# Tuning a nanobody against a bacterial Hpt domain

The starting design was this nanobody: QVQLQESGGGLVQAGGSLRLSCAASGSISSIYNMTWYRQAPGKQREWVATMTYRGRKTYASSVEGRFTLSRDNAKNTVYLQMNSLKPEDTAVYYCNLIDVNDLYWGQGTQVTVSS

Its target was a bacterial Hpt domain-containing protein: MPRVTIDPDLADLVPGYLGNRRADVDRIGAALAVSDFATVRRLGHSMKGTGGGYGFDEITRLGGGIEDAALVTDADTVRALNSELAHYLAVVEVDYGAASVFPDRPS

Here is the predicted structure of the unmutated complex.
């Protein structure tokens, strides 16, 4: 039961953001089925960047891992991390608070 | 793809005013926030102010009462009116746009406040 505290100024964007990440799980699966590691790499890279922008540290970690595994065409690692991502997106709970926390992660 | 262009920076004496602009162009989503950050040499990047998708404006306590956001929807431009400037406001000011898929940064505009 991961719980994340997000800047309230992002409240209107978070449901759409997470919905799009759930769709990315499916896109990664489809790309793996045809050995399209370039697509997997691009999707992982994007999650790595945007996870930090929203404050979803787990999406950043998983996206970075997927990107790295795609660079070396490690399909088994991509599949494992993609499954972990799907689970995280299904169970993550979001609270909104501490709005004045400055971001310290570069994009 | 979205491009952000900041403008309006410069050199100003303490107590003076500047207006920064951040213009967004390209394939802009309908749901996005625009945020100003600043970074002084040797310091961490600092949040300044956010214009949310619905038009809510929030400010860091260090600038509240002195800085004011506004928006021109026809131009996809957000403005930061900076009044009562202090030497401590000296920094490169960056515009950020975040939507449901991506985030974008401008190149930054220098603001220098002399005493």

All structures and effects described here were predicted by a model, not measured, and real binding may differ. Residues are numbered sequentially along each chain, not by an antibody scheme.

The nanobody sat on a mostly helical surface. Its CDR2 loop gathered Thr50, Thr52, Arg56 and Thr58 around target Asp9, and Tyr53 and Arg54 against target Asp12. In CDR1, Ile31 and Asn33 touched target Leu13. CDR3 stretched from target Leu13, Gly16, Asn20 and Arg21 to target Thr50, Gly53 and Tyr54, while framework Tyr37 and Trp47 met a target loop.

## Round 1

Mutating binder Tyr53 to Arg and Val100 to Tyr had a strongly negative predicted effect. Tyr53 had rested on target Asp12, and Val100 on target Leu13 and Gly16. The variant could not be placed reliably. A tyrosine may be too large to lie so close to the helix, although either mutation could be responsible.

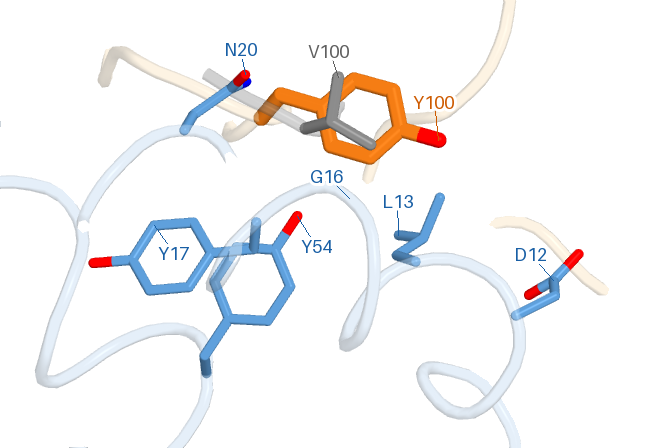
Val100 to Tyr, with the old side chain gray, the new one orange, and target residues including Leu13 and Gly16 blue. Dashes in these pictures mark polar contacts in a single prediction; the text goes by what most predictions agree on, which may be fewer bonds.

## Round 2

Asn33 to Tyr with Leu103 to Val was heavily disfavored by the calculation. Asn33 had hydrogen-bonded to the backbone of target Asp9; the tyrosine instead reached target Leu10, Gly53, Val101 and Phe102 in a shifted pose. Val103 kept contact with target Thr50 and added Gly49, but binder Thr50 and Arg54 lost their packing against the target aspartates. The new contacts apparently did not repay that disruption.

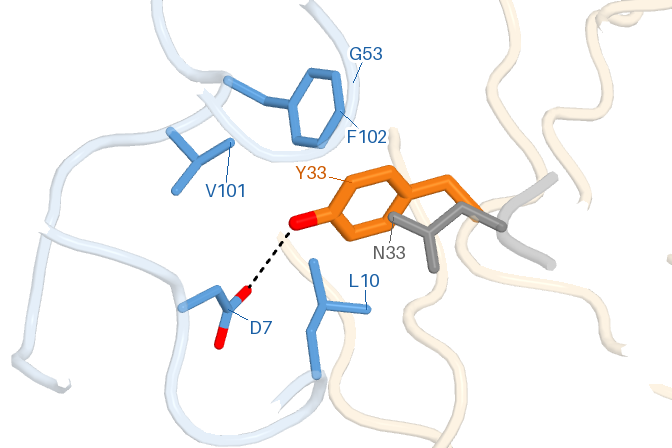
Asn33 to Tyr near target Leu10 and Phe102, with the old binder laid onto the new pose.

## Round 3

Arg56 to Ser, Ile98 to Lys and Asp99 to Ser were together favored, giving a new best design so far. Ser56 gave up a salt bridge to target Asp9. Lys98 still lay against target Gly53 and Tyr54, as lysine's long hydrocarbon stem allows, and Ser99 kept a backbone hydrogen bond to that tyrosine.

Binder Val100 gained a backbone-to-backbone bond with target Tyr17, and the backbone of binder Asp102 bonded to target Tyr54, while some bonds to target Asn20 and Arg21 disappeared. A better-seated CDR3 may explain the gain, but no single mutation can be credited.

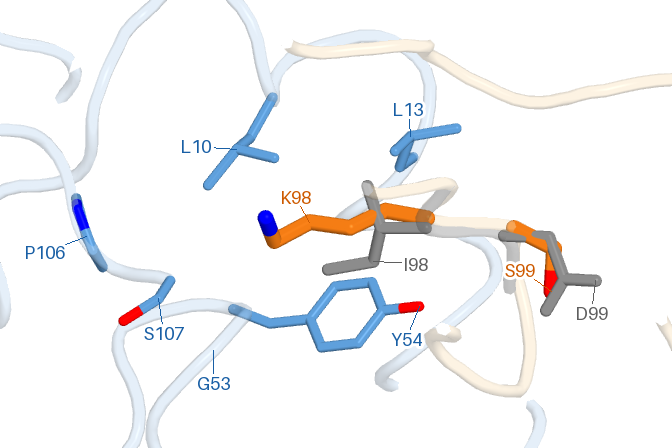
Ile98 to Lys and Asp99 to Ser beside target Gly53 and Tyr54.

## Round 4

For Lys98 to Ile with Leu103 to Phe, the predicted effect was sharply negative. Ile98 added contact with target Leu10, and Phe103 traded target Tyr54 for Thr50, Gly53 and Pro103. The pose moved, and binder Val100 lost its backbone bonds to target Tyr17 and Asn20. Extra hydrophobic contact seems to have come at the expense of loop placement.

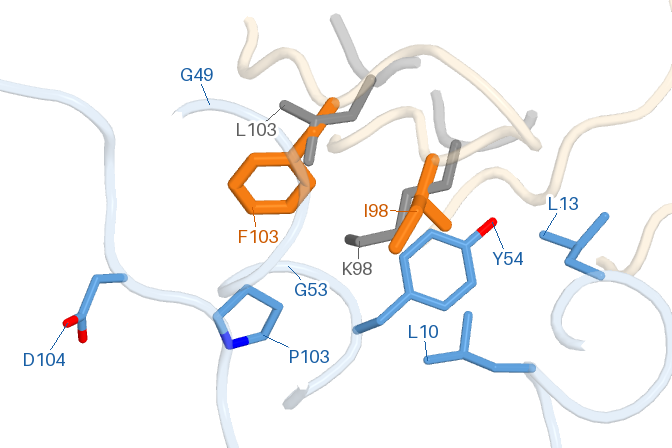
Lys98 to Ile and Leu103 to Phe near target Leu10, Gly53 and Tyr54.

## Round 5

Arg54 to Asp plus Leu103 to Gln was strongly disfavored, leaving no dependable pose. Arg54 had formed a salt bridge with target Asp12, which an aspartate would probably repel. Glutamine also put a polar group where leucine had covered target Tyr54.

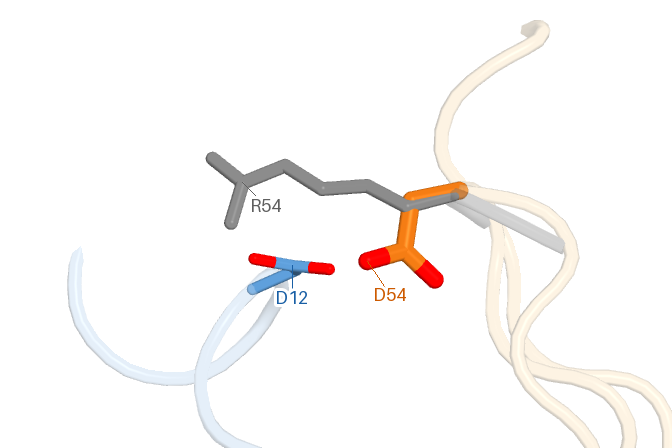
Arg54 to Asp beside target Asp12, overlaid on the earlier pose.

## Round 6

Combining Lys98 to Ile, Val100 to Ile and Asn101 to Tyr had a large negative predicted effect. These positions had touched target Tyr54, Gly16 and Arg21, respectively, so much of the CDR3 surface changed at once. The new arrangement was too uncertain to reveal a cause.

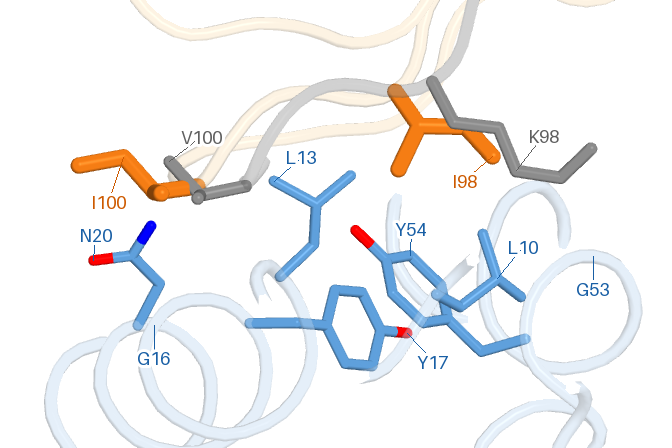
Val100 to Ile and Lys98 to Ile near target Leu13, Gly16 and Tyr54.

## Round 7

Lys98 to Ile and Val100 to Ile, now with Asn101 retained, were again heavily disfavored and gave no reliable placement. Tyr101 was therefore not needed for the loss. Because Ile98 had allowed a defined pose before, suspicion fell on Ile100, whose extra carbon may crowd target Leu13 and Gly16.

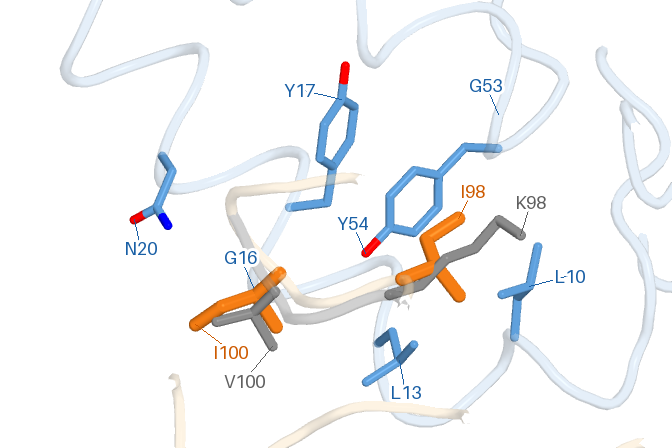
Val100 to Ile and Lys98 to Ile with target Gly16, Tyr17 and Gly53.

## Round 8

Tyr53 to Lys, Ser99 to Thr and Asp102 to Pro came next, and the calculation strongly disfavored them. Tyr53 had touched target Asp12, while the backbones of Ser99 and Asp102 had bonded to target Tyr54. No convincing pose emerged. Proline and branched threonine both restrict backbone shape and might have distorted CDR3.

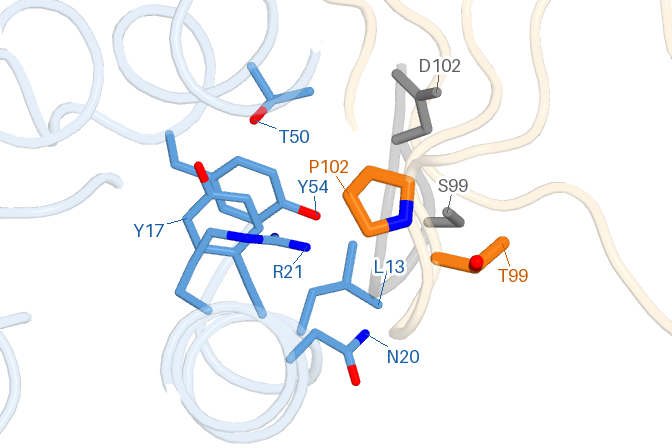
Asp102 to Pro and Ser99 to Thr near target Tyr17 and Tyr54.

## Round 9

With Tyr53 to Asn and Ser99 to Asn, the predicted effect was positive, and both joined the round 3 design to make the best design so far. Asn53 only grazed target Asp12, where tyrosine had packed, and Asn99 preserved the backbone bond to target Tyr54. These contacts do not explain the improvement.

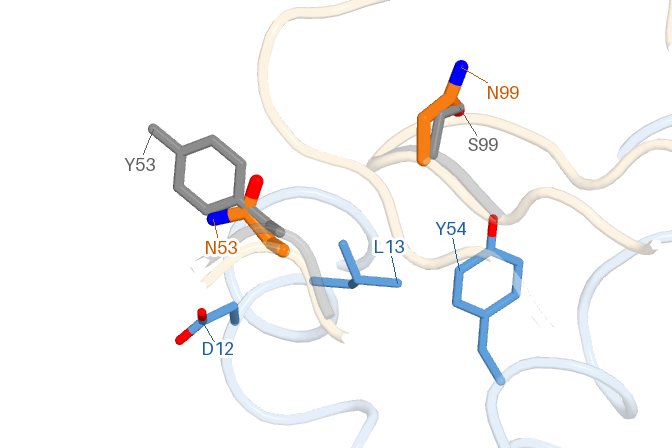
Ser99 to Asn and Tyr53 to Asn with target Asp12, Leu13 and Tyr54.

## Round 10

Thr52 to Ile, Thr58 to Gly and Leu103 to Ile were strongly disfavored. Ile52 still touched target Asp9 and Ile103 still met target Tyr54, but Gly58 lost the hydrogen bond to that aspartate. Binder Arg54 also lost its salt bridge. Removing hydroxyls around a carboxylate probably left its charge poorly satisfied.

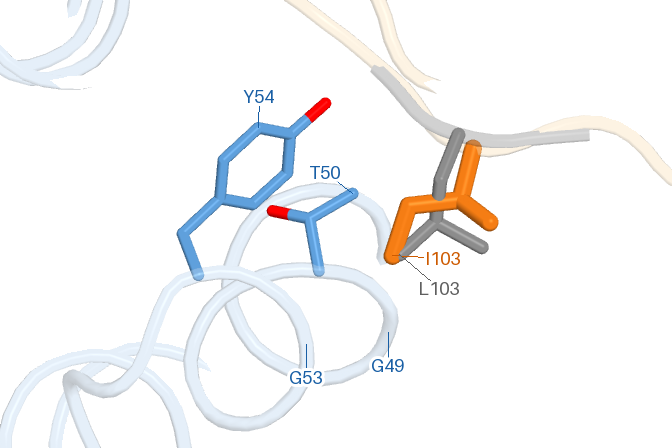
Leu103 to Ile beside target Gly53 and Tyr54.

## Round 11

Changing Ile31 to Thr, Lys98 to Tyr and Asp102 to Tyr gave a very negative predicted effect and no trustworthy pose. Ile31 had been peripheral, whereas Lys98 had fitted against target Leu10, Gly53 and Tyr54, and Asp102 had bonded to that tyrosine. The added rings may have been too bulky there.

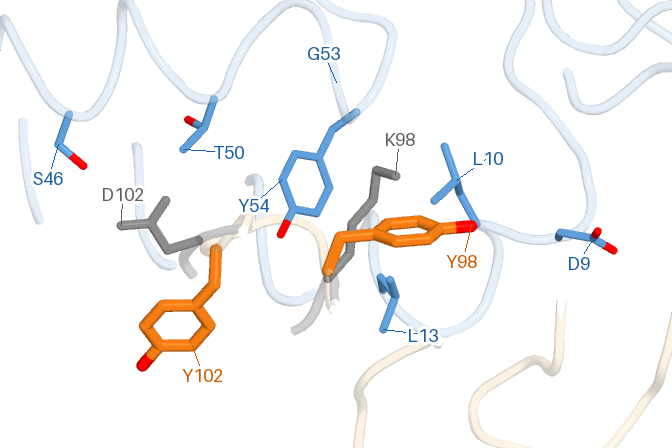
Lys98 to Tyr and Asp102 to Tyr near target Leu10 and Tyr54, overlaid on the earlier pose.

## Round 12

Tyr32 to Gly with Asn33 to Ile was heavily disfavored. Gly32 lost a marginal contact with target Leu13. Ile33 lay against target Leu10 and Leu13 but could not replace asparagine's hydrogen bond to the target backbone. That loss, or a floppier CDR1, could account for the result.

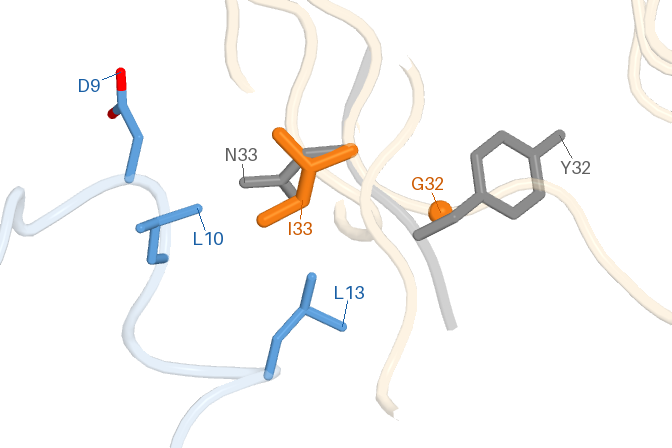
Asn33 to Ile and Tyr32 to Gly with target Asp9, Leu10 and Leu13.

## Round 13

The predicted effect of Arg54 to Tyr, Thr58 to Glu and Leu103 to Trp was strongly negative, and the binder's position became uncertain. The mutations removed the positive partner of target Asp12, put an acid where threonine had bonded to target Asp9, and added bulk beside target Tyr54. Each was a plausible liability.

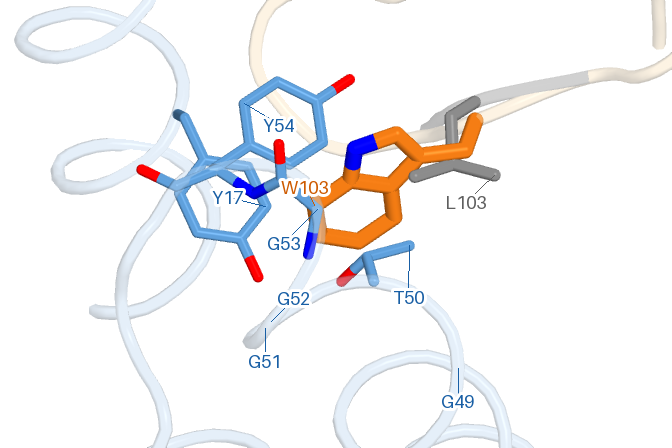
Leu103 to Trp near target Thr50, Gly53 and Tyr54, overlaid on the earlier pose.

## Round 14

Binder Thr50 to Ile, Tyr59 to Asp and Leu103 to Gly were sharply disfavored, with no clear pose. Thr50 had touched target Asp9, and Tyr59 had made no lasting contact. Isoleucine may suit the acidic patch poorly, while glycine left no side chain to cover target Tyr54.

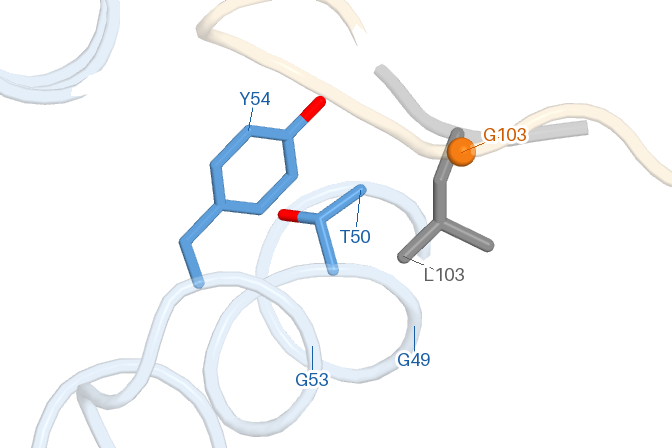
Leu103 to Gly near target Gly53 and Tyr54, overlaid on the earlier pose.

## Round 15

Asn53 to Tyr, Thr58 to Gln and Val100 to Ala had a negative predicted effect, though smaller than the earlier losses. Tyr53 regained contact with target Asp12, but Gln58 lost the hydrogen bond to target Asp9. Ala100 kept its backbone bonds yet no longer reached target Leu13, suggesting that alanine fitted but underfilled the site.

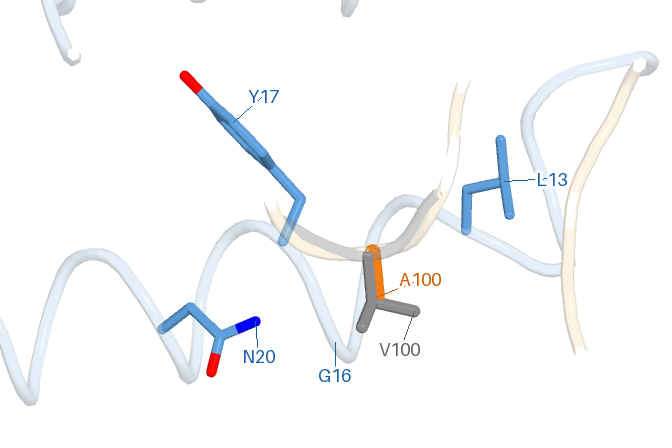
Val100 to Ala with target Leu13, Gly16, Tyr17 and Asn20.

## Round 16

Thr52 to Gly, Thr58 to Lys and Asn101 to Ser were strongly disfavored. Lys58 formed salt bridges with target Asp7 and Asp9, but Gly52 lost contact with the latter, and Ser101 no longer bonded to target Arg21. Binder Val100 also lost its bond to target Tyr17. The added charge pairing apparently could not offset these losses.

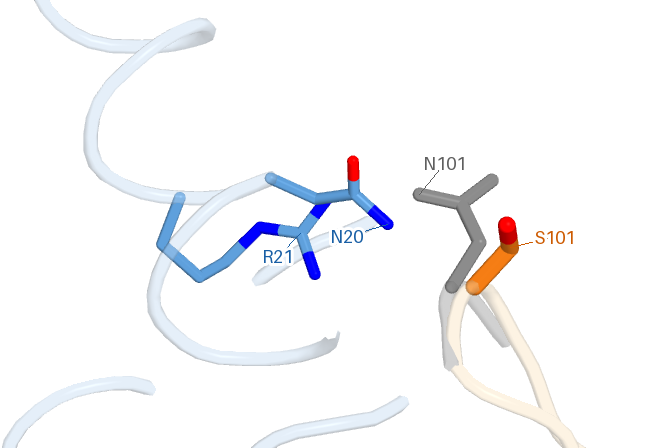
Asn101 to Ser beside target Asn20 and Arg21.

## Round 17

For Tyr32 to Met with Asn99 to Pro, the predicted effect was very negative, and no pose was credible. Tyr32 had only brushed target Leu13, but the Asn99 backbone had bonded to target Tyr54. Proline, rigid and lacking an amide hydrogen, may have disrupted that geometry.

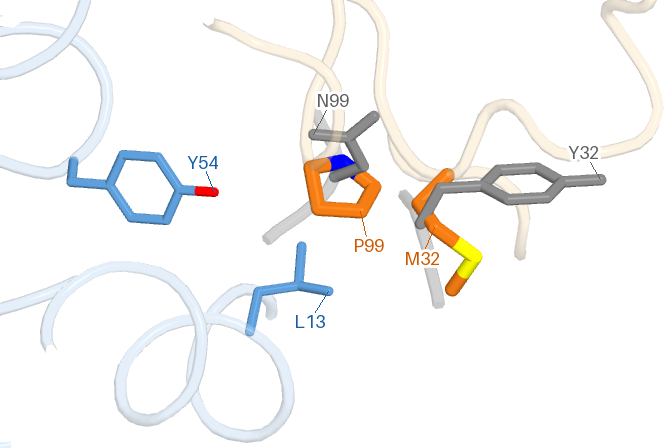
Asn99 to Pro and Tyr32 to Met with target Leu13 and Tyr54.

## Round 18

Thr58 to Ser with Tyr59 to Phe was essentially neutral in the calculation and was not carried forward. Ser58 kept the hydrogen bond to target Asp9 and added one to target Arg105, while position 59 still made no steady contact. The hydroxyl at 58 seemed to matter more than threonine's methyl group.

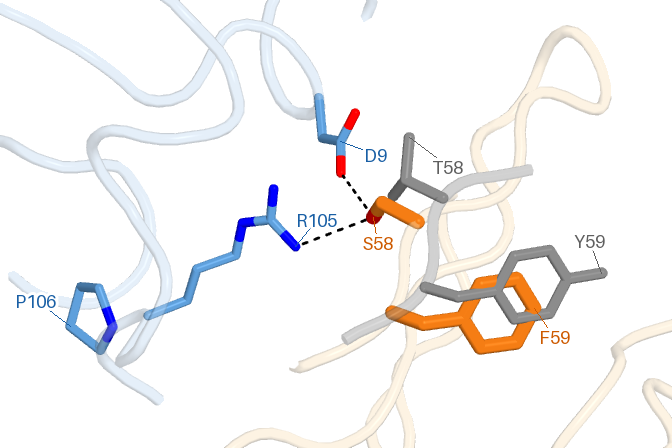
Thr58 to Ser and Tyr59 to Phe near target Asp9 and Arg105.

## What the target wants

The round 9 design was best overall: QVQLQESGGGLVQAGGSLRLSCAASGSISSIYNMTWYRQAPGKQREWVATMTNRGSKTYASSVEGRFTLSRDNAKNTVYLQMNSLKPEDTAVYYCNLKNVNDLYWGQGTQVTVSS

Relative to the start, it carried Tyr53 to Asn, Arg56 to Ser, Ile98 to Lys and Asp99 to Asn. The calculation strongly favored it over the starting design and modelled its interface confidently.

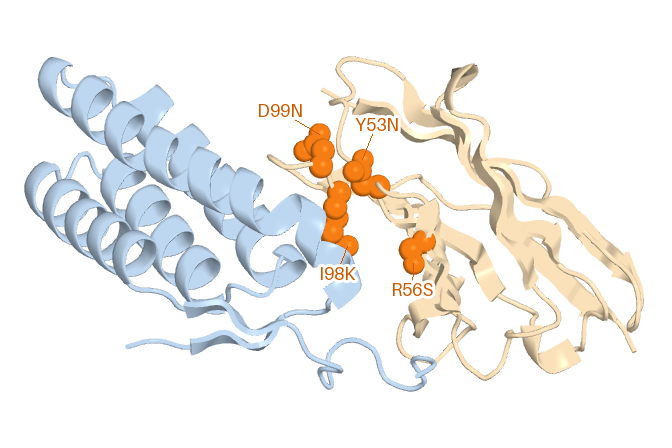
The final complex, with the target pale blue, the binder pale orange and side chains that differ from the start as orange spheres.

The predictions favored polar partners for the target's acidic patch: binder Arg54 for target Asp12, and binder Asn33 plus small hydroxyl side chains at 50, 52 and 58 for target Asp9. In CDR3, they favored compact Val100 against target Leu13 and Gly16, Asn101 at target Arg21, and Lys98 and Leu103 around target Tyr54, with backbone hydrogen bonds from binder positions 99, 100 and 102. Framework Trp47 supplied aromatic contact with target Phe102.

Since mutations always came in groups, individual preferences remain inferences. The disfavored combinations suggest avoiding acids facing the target's aspartates, hydrophobic replacements for hydrogen-bonding side chains, and prolines or added aromatic bulk in CDR3.